User: The target is a DUF3969 family protein from Deinococcus pimensis, possibly one domain of it, and the binder is a 75-residue minibinder.

Target: MTENVRMTLDMDVKSNETVLLTLLLGLLDVVERGVVHVDDAERMLLHPFRNARLAALGVRPEVLELLEASFFLGDTWRLGDASFRSTLKQLREGALMCLTAESPAPLRVRLSVEGT

Starting binder: MSDLPKEVRDVIEETIEEFKKEGYPDVTIVIPKRVFKNDKGEPVEVYLISFYNKDGDYLIVHVLYMDDKVDEITN

Co-folded model of the target and the binder:
């Protein structure tokens, strides 16, 4: 029996940025290693839908710009390996910069797990 | 809108009309654009023509690849 699991994170804006950047870094790593195809990564996280809502919630512009850049990762893969590798490097470096540019703060995240 | 390439404008107009027919008359459109280099080192503009319903749900993205001549056209 296969069921979908719904995981919901209830968090403040600062924690949201940290979680999103951490998820992005992990996703970039598994895409670079060929464990996850870039098309699957785009369905998981790298699509424009969330950016509009994140902006309304007050996510920093540099984080939004980075996420926007990540929407192109699949297209750079199709354009050529050099473009793809360059984009991966830029996204990874940008995400790390966004994480290290802020003072560390405790994460305020509540995780809920439901069967659907 | 008038400064977008004709190809981009045509996709937008056709997609809006299709969504009206499907009962989605109030779509939101976001068009991120970036320039990348292909394997020959030539600049390529990539447009992500993204459509959302009134609730912010993702509907579709149309991707257009255009040469650097389009990137040099401003206004």

What is the site like?

Advisor: It is mostly helical. Target F71, F72 and L79 offer hydrophobic surface among acidic E42, E65, E68 and D75, near a loop carrying H47, P48 and F49. The binder meets it mainly with its strands. All structures and binding changes here are computed, not measured.

User: Does the binder mutant K37->M + D39->M + Y58->F stick better?

Advisor: No, predicted binding is much worse, and no reliable pose emerges. The original residues only graze the target, around L79 and F49, so their contacts do not explain the loss.

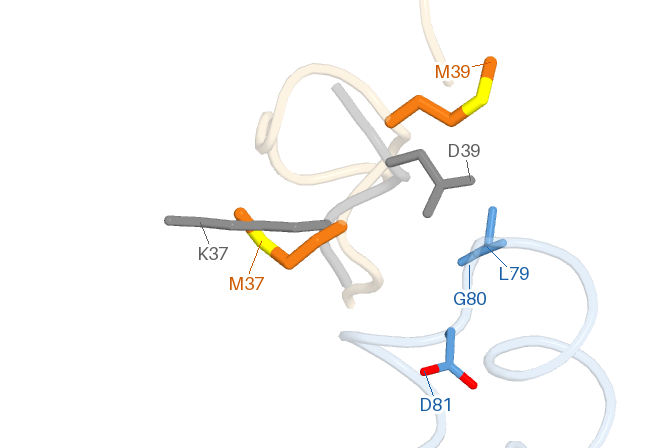
Binder D39->M and K37->M overlaid on the earlier pose near target L79, G80 and D81, with old side chains gray, new ones orange and target residues blue. Here and below, any dashes link polar atoms that lie close in one sampled model; the text counts only contacts that most of the models share.

User: What does S50->T do to complex formation?

Advisor: It is predicted to favor it strongly. Serine hardly reaches target P48, while threonine packs against it, probably through its extra methyl group. Threonine also suits a strand. This becomes the parent sequence, the best so far, on which further edits build.

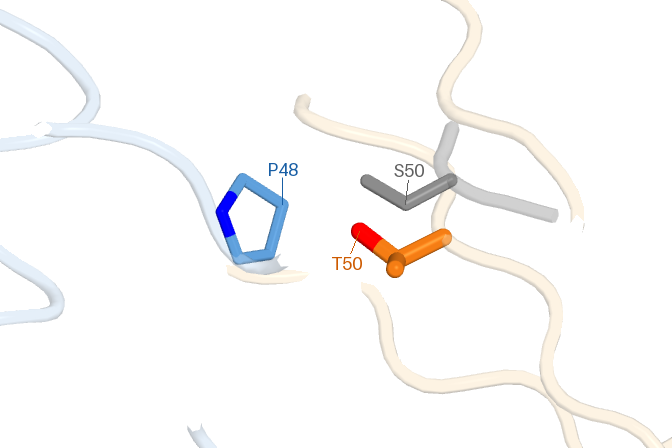
Binder S50->T beside target P48.

User: Does D39->I + L48->F + Y65->K gain or lose affinity?

Advisor: It loses much of its predicted affinity, with no dependable pose. In the parent, binder D39 makes a backbone hydrogen bond with target L79, L48 rests on target F71 and F72, and Y65 hydrogen-bonds to target D75. Disturbing any of these could be responsible.

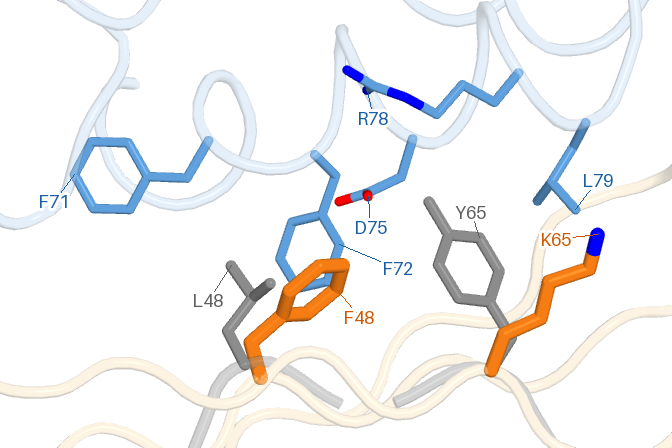
Binder Y65->K and L48->F overlaid on the earlier pose near target F71, F72 and D75.

User: Does R34->K + L48->A + V63->A hold the target more firmly?

Advisor: No, far less firmly in the prediction, which leaves the pose uncertain. Lysine keeps the charge but may not reproduce arginine's salt bridge with target E68, and alanine offers target F71 and F72 less surface. Binder V63 only brushes target D75.

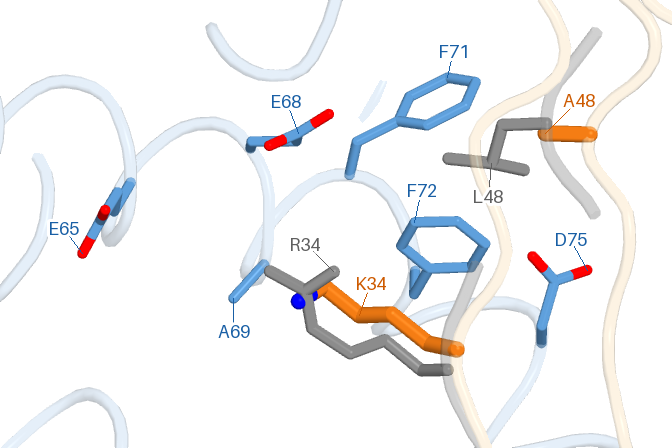
Binder R34->K and L48->A near target E68, F71 and F72.

User: Does F36->W + V46->I + Y65->A improve binding?

Advisor: No, predicted binding is much worse. Tryptophan adds a hydrogen bond to target T87 and isoleucine reaches target L79, but alanine gives up tyrosine's hold on target D75, and binder D39 loses its backbone bond. The additions apparently cannot compensate.

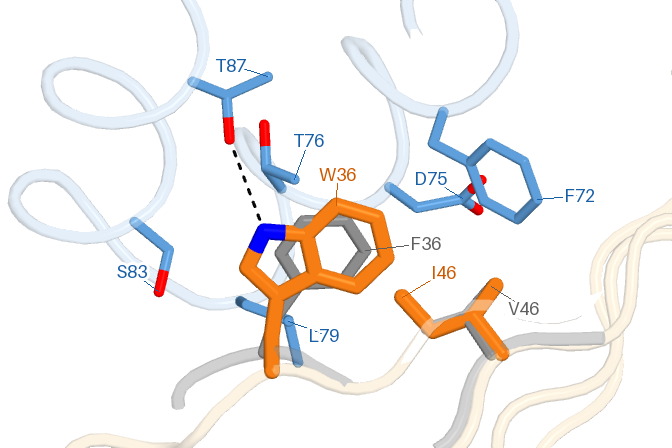
Binder F36->W and V46->I near target F72, L79 and T87.

User: How does R34->L + V46->F + V61->L affect complex formation?

Advisor: It is predicted to be strongly disfavored, without a trustworthy pose. Leucine cannot form the salt bridge to target E68, and phenylalanine may crowd target F72 and D75, where valine fits. Binder V61 has little contact to lose.

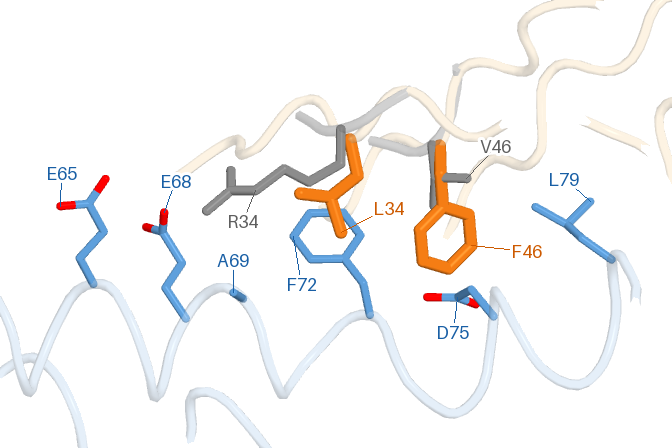
Binder R34->L and V46->F overlaid on the earlier pose near target E68, F72 and D75.

User: Does affinity rise or fall with K33->S + L64->Y + D71->K?

Advisor: Predicted affinity rises, making this the parent sequence. Unlike leucine, binder Y64 packs on target D75 and L79 and hydrogen-bonds to D75. Binder H62 also engages D75, while Y65 lets go. Positions 33 and 71 make little or no contact, so tyrosine is the likeliest contributor, though it is not tested alone.

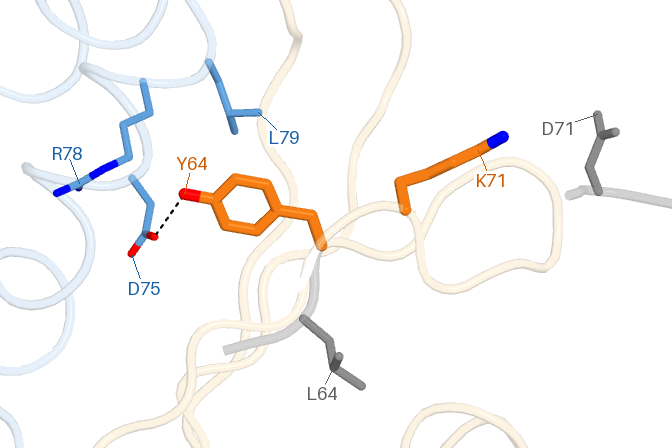
Binder L64->Y and D71->K with target D75, R78 and L79.

User: Is the target held more firmly with R34->F?

Advisor: No, far less firmly by prediction, and no convincing pose remains. Arginine pairs with target E68 while lying against A69 and F72. A ring could supply packing but no charge, so this lone edit suggests the salt bridge matters.

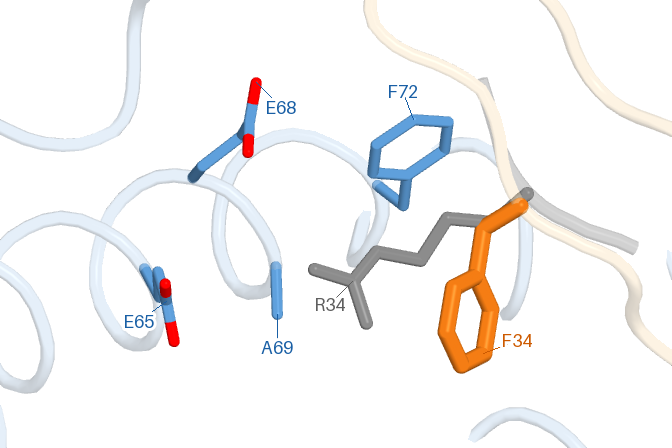
Binder R34->F near target E68, A69 and F72.

User: Does N38->D make the binder stick better?

Advisor: No, predicted binding stays roughly level, and the parent stands. Both residues only skim target L79, so the new charge probably has little to act on.

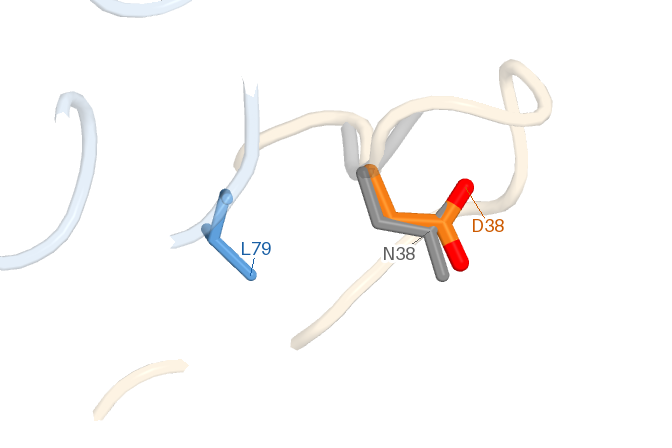
Binder N38->D near target L79.

User: What is expected of complex formation with S33->K + D57->P + I60->K?

Advisor: It is predicted to be favored, and these edits join the parent sequence. Isoleucine packs only on target P48; binder K60 lies along H47, P48 and F49 and forms a salt bridge with target E42. Its long hydrocarbon stem and charged tip plausibly explain the gain, although the edits come together. Restored K33 grazes target F72, and P57 makes no lasting contact. Binder R34 also gains a salt bridge with target E65.

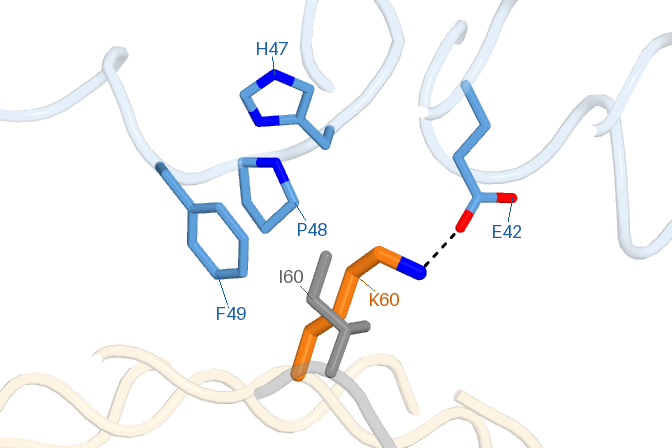
Binder I60->K with target E42, H47, P48 and F49.

User: Does R34->W + L48->H + Y52->H gain or lose affinity?

Advisor: It loses heavily in predicted affinity. Tryptophan keeps the packing but forfeits the salt bridges to target E65 and E68. Binder H48 gains a hydrogen bond to target D75, while H52 drops tyrosine's bond to the target P48 backbone. Packing again seems a poor substitute for arginine.

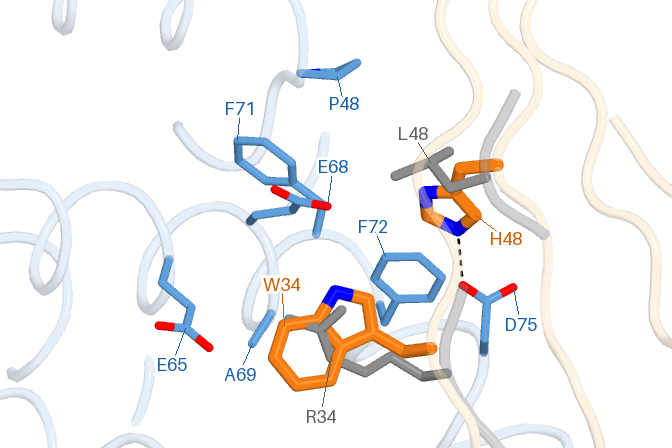
Binder R34->W and L48->H near target E65, E68, F72 and D75.

User: Does L59->A give a firmer hold?

Advisor: No, the modelled hold is about as firm, so leucine stays. Either residue scarcely touches target F49, suggesting that bulk here adds little.

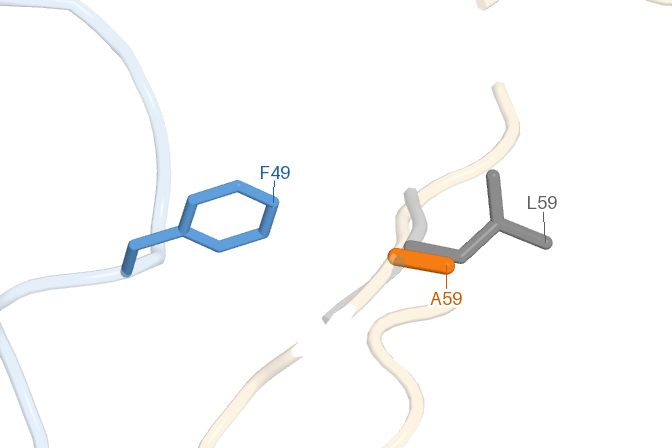
Binder L59->A near target F49.

User: Does K37->R + Y64->V + E72->R improve binding?

Advisor: No, predicted binding is far worse. Valine loses tyrosine's hydrogen bonds to target D75 and R78. Binder E72's salt bridge with R78 gives way to a like charge, and position 37 loses its backbone bond to target S83. Each loss may contribute.

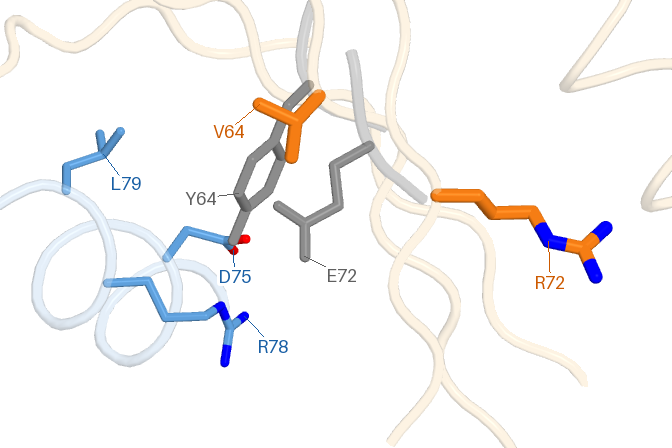
Binder Y64->V and E72->R near target D75, R78 and L79.

User: How does complex formation respond to F36->Y + Y52->V + K60->Y?

Advisor: It is predicted to be strongly disfavored. Binder Y36 keeps the packing on target F72, T76 and L79. However, V52 loses the bond to target P48, and Y60 cannot form the salt bridge with target E42, making these the likelier causes.

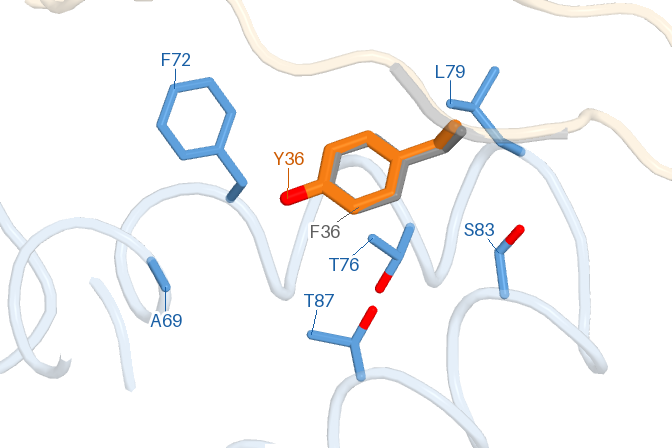
Binder F36->Y near target F72, T76 and L79.

User: Where does affinity go with R34->M + K37->H + K60->R?

Advisor: Predicted affinity falls sharply. Binder R60 retains the bridge to target E42, but M34 loses those to target E65 and E68, and H37 loses the backbone bond to target S83. The missing charge at 34 is a plausible cause.

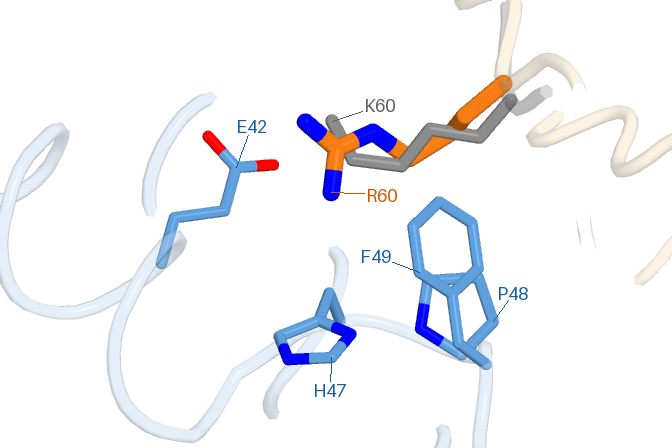
Binder K60->R with target E42, P48 and F49.

User: Is the target bound more firmly by D39->Q + L48->V + Y52->H?

Advisor: No, less firmly in the prediction. Glutamine preserves the backbone bond to target L79. The shorter valine keeps target F72 but misses P48 and F71, and histidine makes no stable contact, so both may loosen the fit.

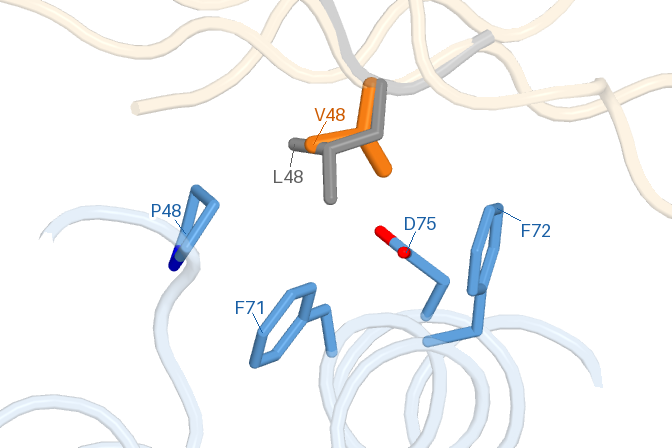
Binder L48->V near target P48, F71 and F72.

User: Does L48->G + L59->N + Y64->T stick better?

Advisor: No, predicted binding is much worse. Glycine removes nearly all of leucine's packing, and threonine loses tyrosine's bonds to target D75 and R78. Binder R34 also parts from target E68. Position 59, peripheral and tolerant of alanine, probably matters less.

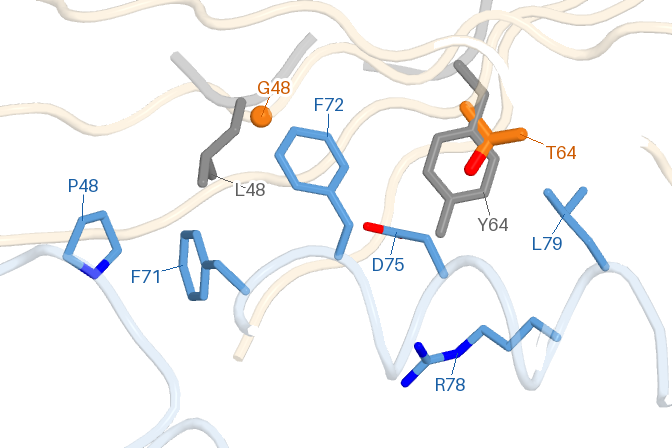
Binder Y64->T and L48->G near target F71, F72, D75 and R78.

User: Which design is best overall?

Advisor: The one carrying S50->T + D57->P + I60->K + L64->Y + D71->K. It is predicted to bind far better than the start, with a confidently modelled interface.

Final binder: MSDLPKEVRDVIEETIEEFKKEGYPDVTIVIPKRVFKNDKGEPVEVYLITFYNKDGPYLKVHVYYMDDKVKEITN

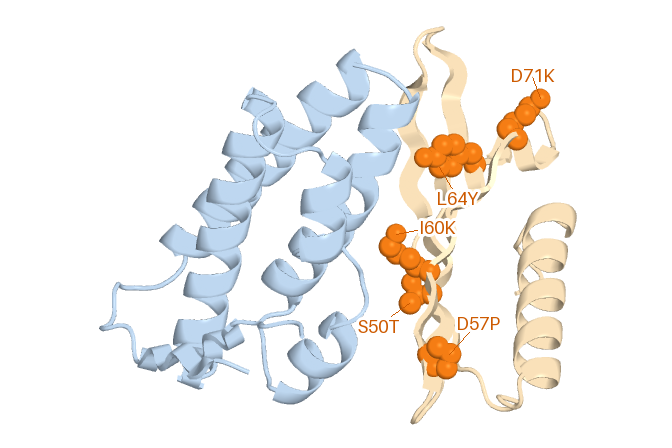
The final complex, with the target pale blue, the binder pale orange and side chains differing from the start as orange spheres.

User: What does this target want from a binder?

Advisor: The predictions favor a hydrophobic center bordered by polar partners. Binder F36, V44, V46 and L48 together cover target F71, F72 and L79, while T50 packs on target P48 and F49. Around them, binder R34 pairs with target E65 and E68, K60 with target E42, and E72 with target R78. Binder H62 and Y64 hydrogen-bond to target D75, and Y52 to the target P48 backbone.

They argue against replacing R34, resizing L48, shrinking Y64 or swapping out Y52, though only position 34 among these has evidence from a single edit. Binder positions 38 and 59 tolerate the edits tried alone but show no predicted gain.